The target is a bacterial type II toxin-antitoxin mRNA interferase toxin of the RelE/StbE family.

Target sequence (residues unprefixed): MKIFPTSAFKKSFKKLPKEIQKSAIGKDKLFRSDPYSPQIKTHKLKGKLSKFWSYSVSYEYRIVFEFINQQTVIYHDIGTHKVYK

Starting antibody Fv (heavy chain H:, light chain L:, each numbered sequentially): VH: EVQLVQSGAEVKKPGASVKVSCKASGYNFTNKMIHWVRQAPGQGLEWIGGIGAMLDYTKYRQKFQGRVTMTADTSTSTVYMELSSLRSEDTAVYYCARGSSSSDSGGSAGSLAVWGQGTLVTVSS VL: DVQVTQSPSSLSASVGDRVTITCRSSQSLLDDDGDTFLSWYLHKPGKAPQLLIYEVSNRASGVPDRFSGSGSGTDFTLTISSLQPEDFATYYCMQQLSWPYTFGQGTKVEIK

The predicted pose of the binder on its target:
């Protein structure tokens, strides 16, 4: 699986607390090997964001992403789940 | 309306294989995992595995690893479960079920809200 | 694997009785988001299982108010506040914290 972070994702990631950054790196490794793992709650978003998917990093933090194809993903943003509800 | 419709009952000899189909309708087939659960006579429910068509992702319970294969045909919105090297203890009703209910935000709950009608597979000498 | 164990294995009760079924997990079903991955199912012979409760305490659509779920961590309870004739079934809890998904052994509810 190839993952391409956007500039928005990179900016958001750099602003996160270090413990959340560490969790995101761990969950990214899990997503690459087991994208439907129950531990990360991968799901398609609803409504206006319905072309995007999300998975859980920790508590309120989520990664929003898009499938380009079965092998390629774009990471669009990372932030609290309230932004992506 | 979300529906899962399964293929009909099968009778097999020990050592044979069976392939059960599960046709999904009423939602975008690639958005949710399909799981397989069985119940042998006098026994409880047993999860066999699941398939996510978006990534061609499969996960199997270890005891079935090497004997089970799940595949998806997105053009017909159909999942198949094939179980090989059948034994008498594989006699069971096999169900497909869709992960997550329509009331949640996706697959995060993992609850099995929509079920197929079941397919009886009988393995007898 | 995470195991879940139900108690009792069977029970007999009369219409109108309050019925309590317990489910105990071999490890906590609470994740680091604060969600708890336990669901309850009803299963009658010849029919598909039916989701009753998800995430411990949330009733699935169309499930009557007499069904309620509670608990946390490793200990969970399904309660039927006033048993009805149609509630004669086998009840299963299921954990969904990790692969493989696992069911309890079932609790058969029989009417006296």
């Amino acid at each position: 699986m190839k993952i391409f972070p956007t500039s928005a994702f990179k900016k958001s990631f750099k602003k996160l607390p270090k413990e959340i950054q560490k969790s995101a790196i761990g969950k990214d490794k899990l997503f690459r090997s087991d994208p439907y793992s129950p531990q990360i709650k991968t799901h398609k978003l609803k409504g206006k964001l319905s072309k995007f998917w999300s998975y859980s990093v920790s508590y309120e933090y989520r990664i929003v992403f898009e499938f380009i194809n079965q092998q390629t993903v774009i990471y669009h943003d990372i932030g609290t789940h309230k932004v992506y509800k | 309306e979300v529906q899962l419709v399964q293929s009909g009952a099968e009778v097999k000899k020990p050592g044979a294989s069976v392939k059960v189909s599960c046709k999904a309708s009423g939602y975008n087939f690639t958005n949710k995992m399909i799981h397989w659960v069985r119940q042998a006579p006098g026994q409880g429910l047993e999860w066999i595995g699941g398939i996510g068509a978006m990534l061609d992702y499969t996960k199997y319970r270890q005891k079935f690893q090497g004997r089970v294969t799940m595949t998806a045909d997105t053009s017909t919105s159909t999942v198949y479960m094939e179980l090989s090297s059948l034994r008498s203890e594989d006699t069971a009703v096999y169900y497909c079920a869709r992960g997550s209910s329509s009331s949640d935000s996706g697959g995060s709950a993992g609850s099995l809200a929509v079920w197929g009608q079941g397919t009886l597979v009988t393995v007898s000498s | 694997d995470v195991q879940v164990t139900q108690s009792p294995s069977s029970l007999s009760a009369s219409v109108g009785d309050r019925v309590t079924i317990t489910c105990r997990s071999s490890q906590s079903l609470l994740d680091d988001d604060g969600d708890t991955f336990l669901s309850w199912y009803l299963h009658k012979p010849g029919k598909a299982p039916q989701l009753l409760i998800y995430e411990v305490s949330n009733r699935a659509s169309g499930v009557p108010d007499r069904f309620s779920g509670s608990g946390s961590g490793t200990d969970f309870t399904l309660t039927i506040s006033s048993l009805q004739p149609e509630d004669f079934a086998t009840y299963y809890c299921m954990q969904q914290l990790s692969w493989p998904y696992t069911f309890g052994q079932g609790t058969k509810v029989e009417i006296k």

All structures and outcomes here are computational predictions, assessed at the binding interface rather than measured.

## Trial 1

L:p.Asp31Lys/L:p.Asp32Arg ranks worse than the starting design. These CDR-L1 aspartates form salt bridges with Lys41 and Lys27, respectively, and both bridges disappear. L:Lys31 hydrogen-bonds to the Gln39 backbone but lies near the like-charged Lys27, while L:Arg32 finds no lasting partner. The loop also loses its hydrogen bonds to the Tyr59 backbone. Positive charge probably suits this basic patch poorly.

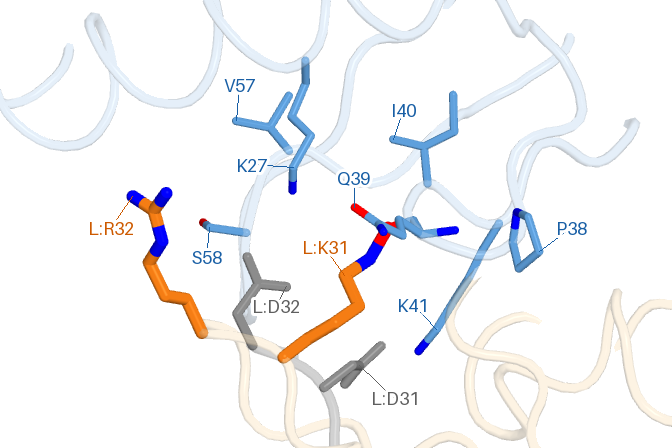
L:p.Asp31Lys/L:p.Asp32Arg, with old side chains gray, new ones orange, and target residues including Lys27, Gln39 and Lys41 blue. Each close-up shows one of several predicted models, with close polar atoms joined by dashes; a bond that most other predictions lack is treated as absent in the text.

## Trial 2

H:p.Met54Trp/H:p.Asp104Trp is expected to hurt. In CDR-H2, H:Met54 lies against Trp53 and Phe67; the tryptophan keeps Phe67 and adds a backbone hydrogen bond to Gln70, but leaves Trp53. In CDR-H3, H:Trp104 reaches Arg62, His81 and Tyr84. These new contacts bring no net gain, perhaps because flexible methionine fits the aromatic patch better.

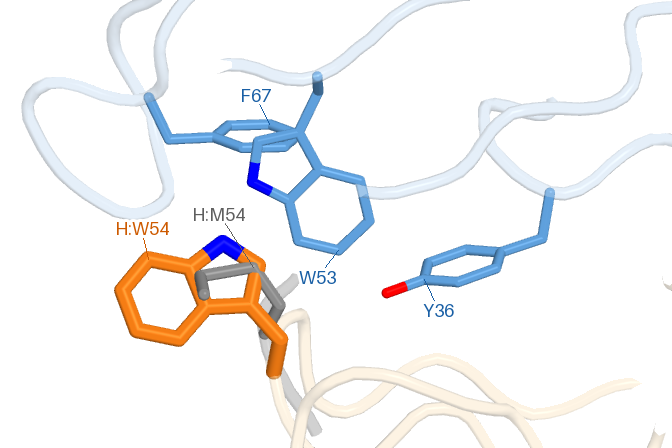
H:p.Met54Trp beside Tyr36, Trp53 and Phe67.

## Trial 3

H:p.Asn31Asp/H:p.Ser108Gly is favored by the calculation and becomes the best design so far. H:Asn31 in CDR-H1 already rests against Lys44, and the similarly sized aspartate adds a salt bridge. Neither residue at H:108 engages the target, but H:Asp56 gains a hydrogen bond to Gln70 and H:Ala109 meets Lys41. The new charge pair is a plausible cause, although glycine may also let CDR-H3 settle differently.

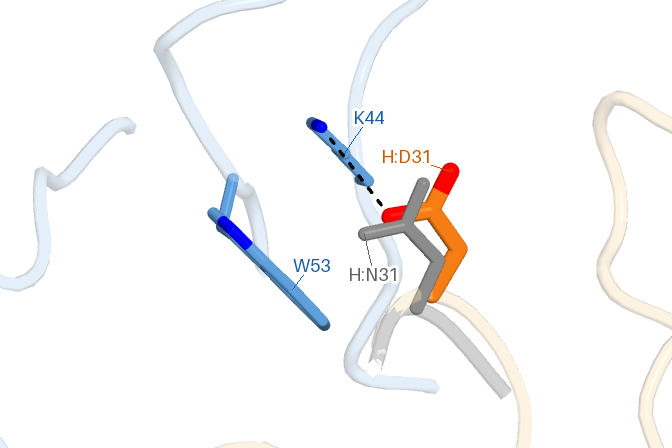
H:p.Asn31Asp with Lys44 and Trp53.

## Trial 4

With H:p.Leu55Ile/H:p.Asp104Ser, the design is expected to be a stronger binder, and both substitutions are carried forward. Isoleucine retains leucine's contacts with Pro35, Tyr36, Phe67 and Gln70, dropping Met1. Serine gives up the salt bridge that H:Asp104 by now makes with Lys46, while H:Lys59 gains one with Asp34. A better-seated CDR-H2 may outweigh the loss, but the two substitutions cannot be credited separately.

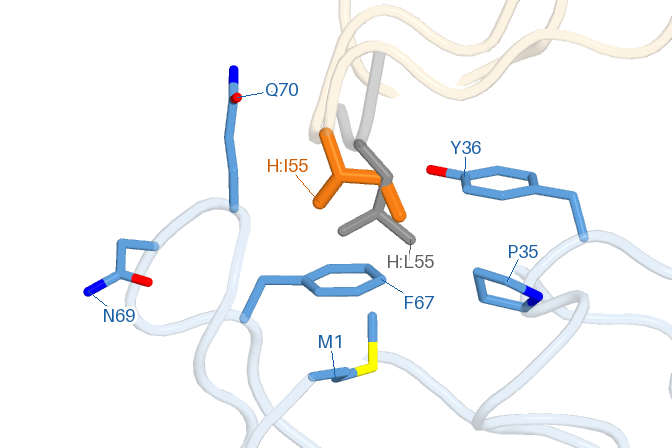
H:p.Leu55Ile among Met1, Pro35, Tyr36, Phe67 and Gln70.

## Trial 5

H:p.Lys32His/L:p.Gln96Asp ranks about level with the best design so far and is not kept. Position H:32 has no stable target partner with either side chain, and L:96 in CDR-L3 only grazes Pro38 before and after.

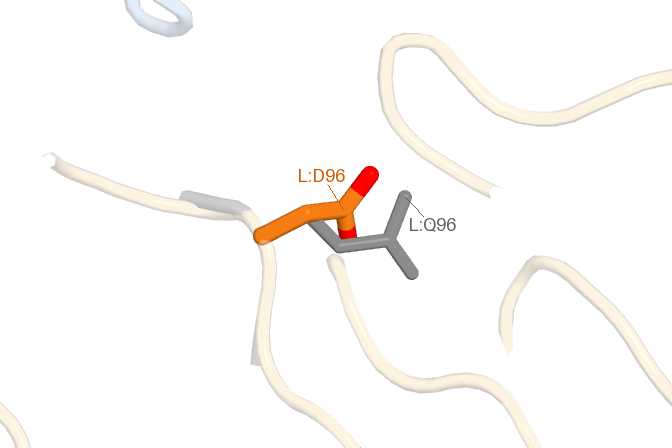
L:p.Gln96Asp, with no target residue near enough to show.

## Trial 6

L:p.Phe37Leu/L:p.Gln96Asp is computed to be roughly neutral and is set aside. Leucine lies against Lys41 as L:Phe37 does, suggesting that this CDR-L1 contact does not require an aromatic ring. L:Asp96 again stays at the fringe of Pro38.

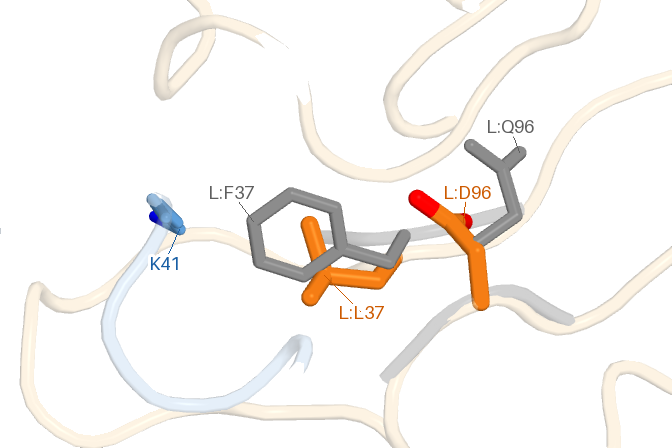
L:p.Phe37Leu/L:p.Gln96Asp shown with Lys41.

## Trial 7

L:p.Leu97Asp/L:p.Trp99Tyr is strongly disfavored by the calculation. In CDR-L3, L:Trp99 rests on Pro38, whereas tyrosine contacts and hydrogen-bonds to Asp34 instead. Position L:97, a marginal contact as leucine, gains a backbone hydrogen bond to Gln39. The antibody moves on the target, and the heavy chain loses its Lys44 packing, the H:Asp56 bond to Gln70 and the H:Lys59 bridge to Asp34. The new polar contacts apparently fail to repay this rearrangement.

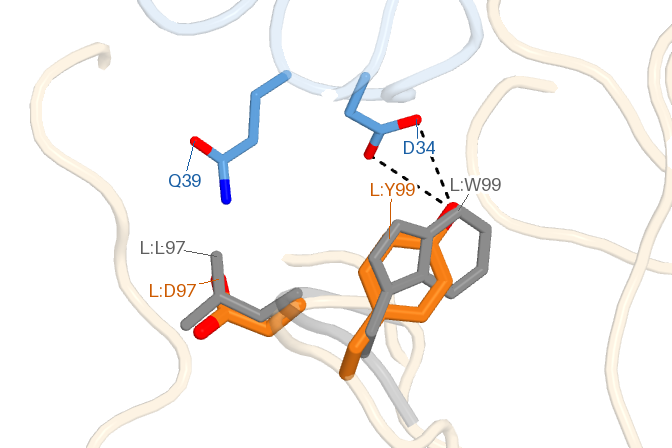
L:p.Leu97Asp/L:p.Trp99Tyr near Asp34 and Gln39, with the old binder overlaid on the new pose.

## Trial 8

H:p.Ile55Tyr/H:p.Asp56Gln is expected to give a much weaker binder. Tyrosine keeps Phe67 and Gln70 but trades Pro35 and Tyr36 for Met1 and Asn69, and H:Gln56 lacks the aspartate's hydrogen bond to Gln70. The binder repositions, breaking the H:Lys59 bridge to Asp34 and the L:Asp33 hydrogen bond to Ser56. The ring may be too bulky for the space that isoleucine fills.

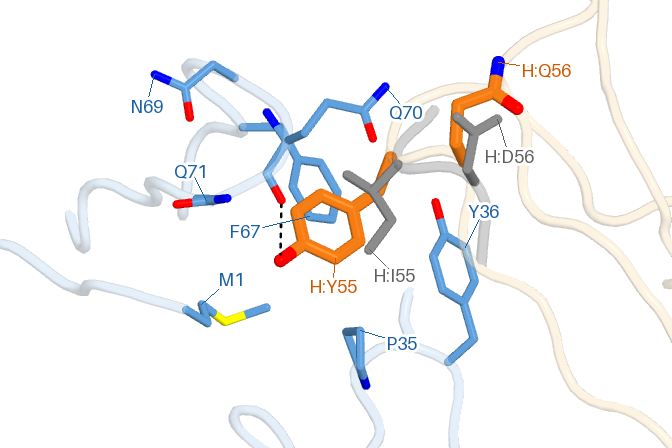
H:p.Ile55Tyr/H:p.Asp56Gln with Met1, Pro35, Tyr36, Phe67, Asn69 and Gln70.

## Trial 9

H:p.Phe29Leu/L:p.Gln96Asp leaves the ranking essentially unchanged and is not adopted. Neither side chain at H:29 holds a target contact, and L:96 remains peripheral. A backbone hydrogen bond appears from H:Ser101 to Lys46, without evident benefit.

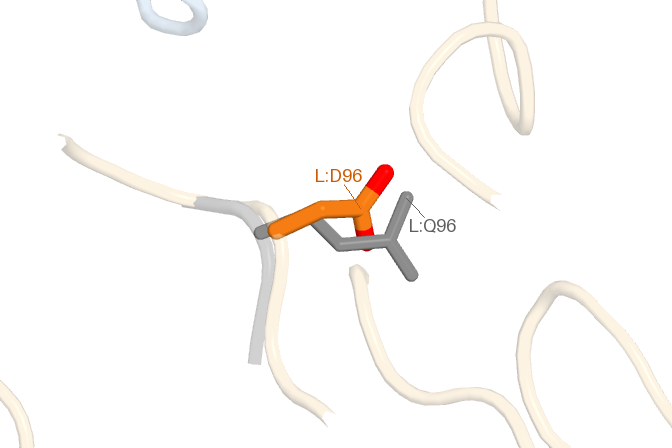
L:p.Gln96Asp, with no target residue within drawing distance.

## Trial 10

H:p.Tyr57Lys/L:p.Tyr101Asn ranks far worse. H:Tyr57 in CDR-H2 lies along Asp34, Pro35 and Tyr36 and hydrogen-bonds to Asp34. Lysine keeps Pro35 and Tyr36 but, despite its complementary charge, does not pair with Asp34. The shorter L:Asn101 loses the tyrosine's contact with Pro38, and H:Asp56 releases Gln70. Both rings normally hold the same target loop, so either loss could contribute.

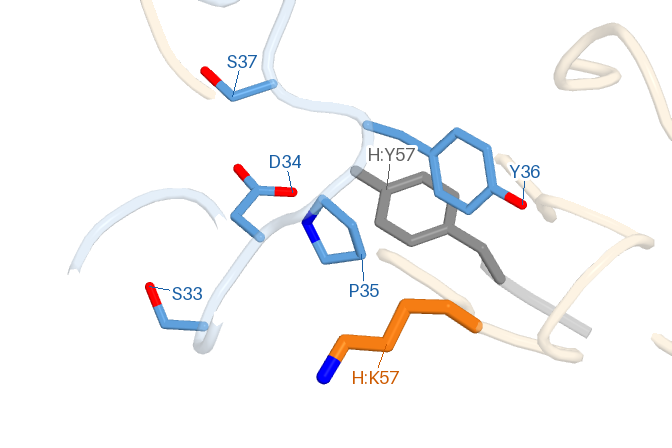
H:p.Tyr57Lys beside Asp34, Pro35 and Tyr36.

## Trial 11

H:p.Ile55Asn/L:p.Trp99His is computed to be unfavorable. Asparagine replaces isoleucine's packing against Pro35 and Tyr36 with a hydrogen bond to Tyr36, and histidine leaves Pro38 to bond with Asp34. As the antibody resettles, H:Lys59, L:Asp31 and L:Asp32 lose their salt bridges, although L:Asp33 gains one with Lys27. Hydrogen bonds seem a poor exchange for nonpolar contact with these prolines.

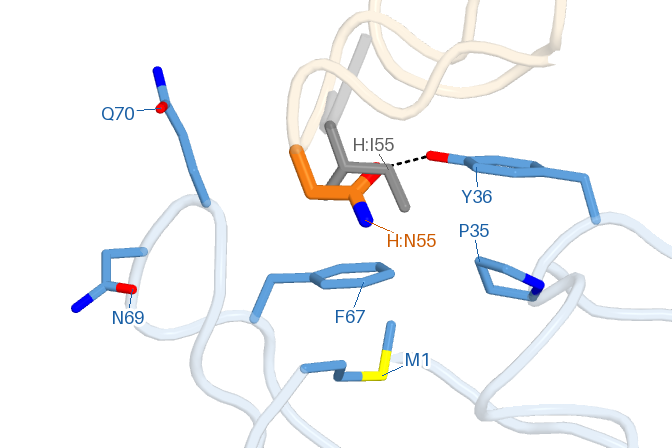
H:p.Ile55Asn among Pro35, Tyr36, Phe67 and Gln70.

## Trial 12

H:p.Phe29Leu/L:p.Ser98Glu is expected neither to help nor to hurt, so the best design so far stands. L:Ser98 only brushes Pro38 and Gln39, whereas the longer glutamate hydrogen-bonds to Gln39, perhaps gaining little over bonding to water. Position H:29 remains uninvolved.

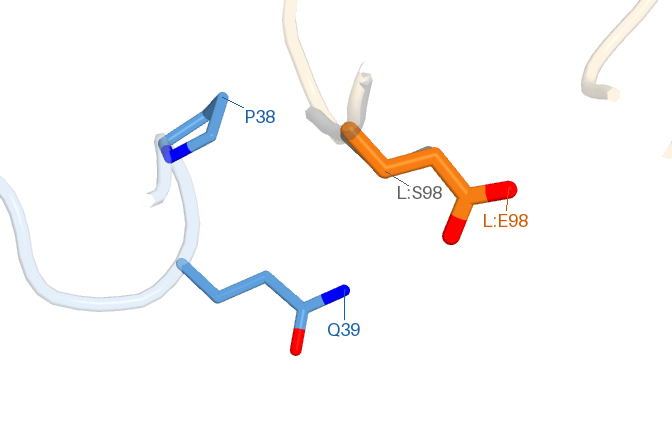
L:p.Ser98Glu near Pro38 and Gln39.

## Trial 13

H:p.Gly106Ser/L:p.Ser98Glu ranks about the same and is not retained. Serine loses the faint contact of H:Gly106 with Lys41. This time L:Glu98 merely skims Pro38 and Gln39, suggesting that its earlier hydrogen bond is not a dependable one.

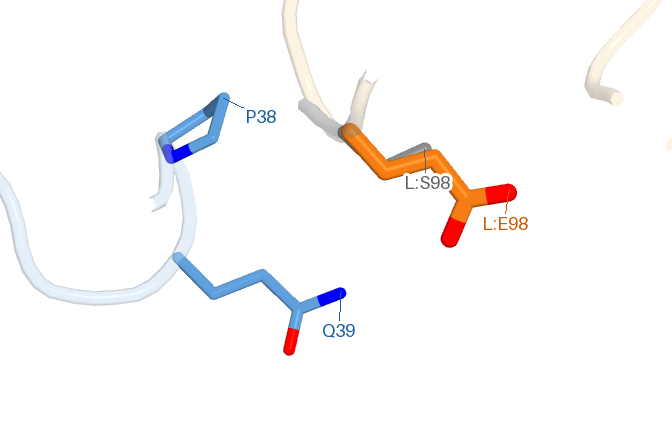
L:p.Ser98Glu shown with Pro38 and Gln39.

## Trial 14

H:p.Ser101Gly/L:p.Asp32Gln is neither favored nor disfavored and is not kept. Position H:101 swaps a glancing contact with Lys46 for one with His43. Glutamine forfeits the L:Asp32 salt bridge to Lys27, leaving only light contacts. That bridge therefore looks dispensable, and the penalty in trial 1 may owe more to losing L:Asp31 or introducing positive charge.

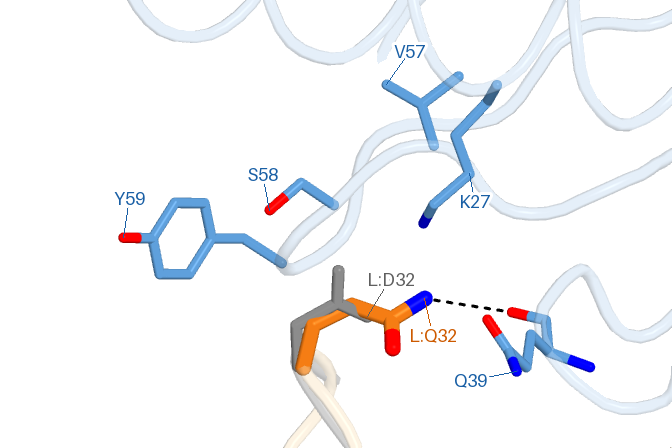
L:p.Asp32Gln with Lys27, Gln39, Val57, Ser58 and Tyr59.

## Trial 15

H:p.Gly106Ser/H:p.Gly107Ser makes little computed difference and is dropped. Position H:106 still grazes Lys41, and H:107 still lacks a consistent partner. This stretch of CDR-H3 does not appear to need glycine's flexibility.

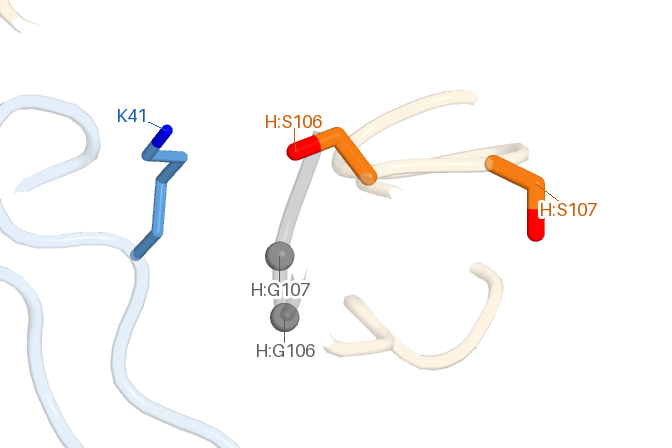
H:p.Gly106Ser/H:p.Gly107Ser near Lys41, with the old binder overlaid on the new pose.

## Trial 16

With H:p.Gly106Asn/H:p.Gly107Asp, the ranking hardly moves and the best design so far is unchanged. The faint Lys41 contact at H:106 disappears, and H:Asp107 pairs with nothing on the target. Negative charge seems to offer little unless it is placed against a basic residue.

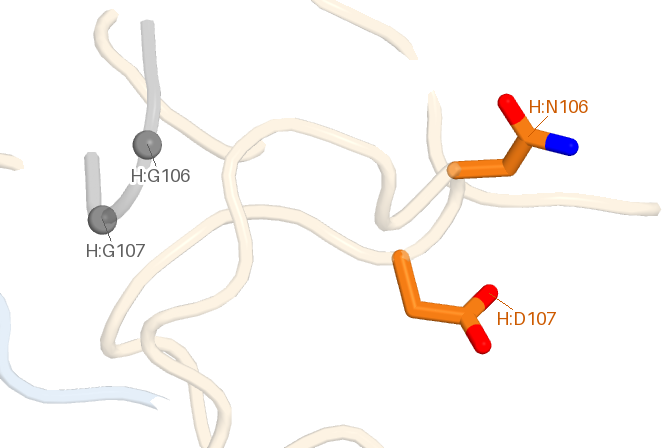
H:p.Gly106Asn/H:p.Gly107Asp, with the old binder overlaid on the new pose and no target residue close enough to show.

## Trial 17

H:p.Tyr57Ser/H:p.Gly107Ala is expected to hurt substantially. Serine still touches Pro35 and Tyr36 but loses both the packing and the hydrogen bond with Asp34. The H:Asp56 bond to Gln70 and the L:Asp32 bridge to Lys27 also go. H:Ala107 only brushes Lys41, and since that position tolerates serine and aspartate, the missing tyrosine is the likelier cause.

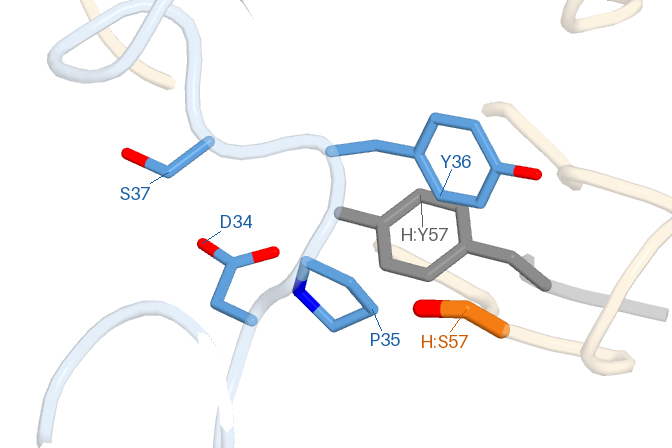
H:p.Tyr57Ser beside Asp34, Pro35, Tyr36 and Ser37.

## Trial 18

H:p.Tyr57His/L:p.Trp99Tyr is expected to yield a weaker binder. Histidine preserves the contacts of H:Tyr57, including the Asp34 hydrogen bond, while L:Tyr99 again leaves Pro38 for Asp34. The binding orientation changes: H:Ala53 and H:Met54 gain backbone hydrogen bonds to Tyr36, but H:Ile55 leaves Tyr36, H:Asp31 loses its Lys44 packing and H:Asp56 its Gln70 bond. Every replacement of L:Trp99 coincides with such movement, suggesting an anchoring role, though none is tested alone.

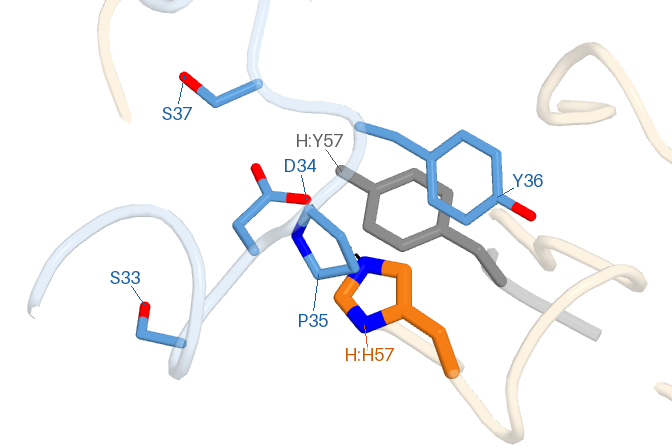
H:p.Tyr57His with Asp34, Pro35 and Tyr36.

## Resulting design

The best design overall comes from trial 4. It carries H:p.Asn31Asp/H:p.Leu55Ile/H:p.Asp104Ser/H:p.Ser108Gly, ranks far better than the start and has a confidently predicted interface.

Final sequence: VH: EVQLVQSGAEVKKPGASVKVSCKASGYNFTDKMIHWVRQAPGQGLEWIGGIGAMIDYTKYRQKFQGRVTMTADTSTSTVYMELSSLRSEDTAVYYCARGSSSSSSGGGAGSLAVWGQGTLVTVSS VL: DVQVTQSPSSLSASVGDRVTITCRSSQSLLDDDGDTFLSWYLHKPGKAPQLLIYEVSNRASGVPDRFSGSGSGTDFTLTISSLQPEDFATYYCMQQLSWPYTFGQGTKVEIK

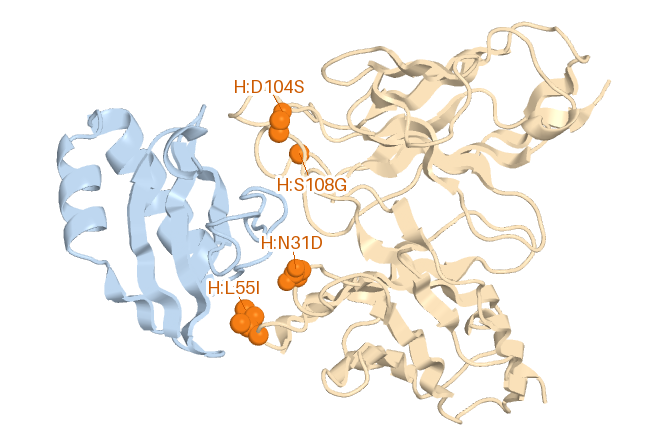
The final complex, with the target pale blue, the binder pale orange and side chains that differ from the start as orange spheres.

## What the predictions favor

The predictions favor a close fit around the target loop from Asp34 to Pro38. This means a hydrogen-bonding ring at H:57, with tyrosine best supported, and the aromatic L:Trp99 and L:Tyr101 against Pro38. Medium-sized nonpolar side chains, H:Met33, H:Met54 and H:Ile55, cover Pro35, Tyr36, Trp53 and Phe67.

Around this core, the favored design places complementary polar groups: H:Asp31 at Lys44, L:Asp31, L:Asp33 and L:Asp35 at Lys41, H:Lys59 at Asp34, and H:Asp56 at Gln70. Leucine can serve at L:37, and the substitutions tried at H:29, H:32, H:101, H:106, H:107, L:96 and L:98 change little.

Because all substitutions come in pairs, individual preferences remain inferences. With that limit, the calculations argue against positive charges at L:31 and L:32, bulky aromatics at H:54 or H:55, a polar side chain at H:55, removing the ring at H:57, and trading Pro38 packing at L:99 for a hydrogen bond to Asp34.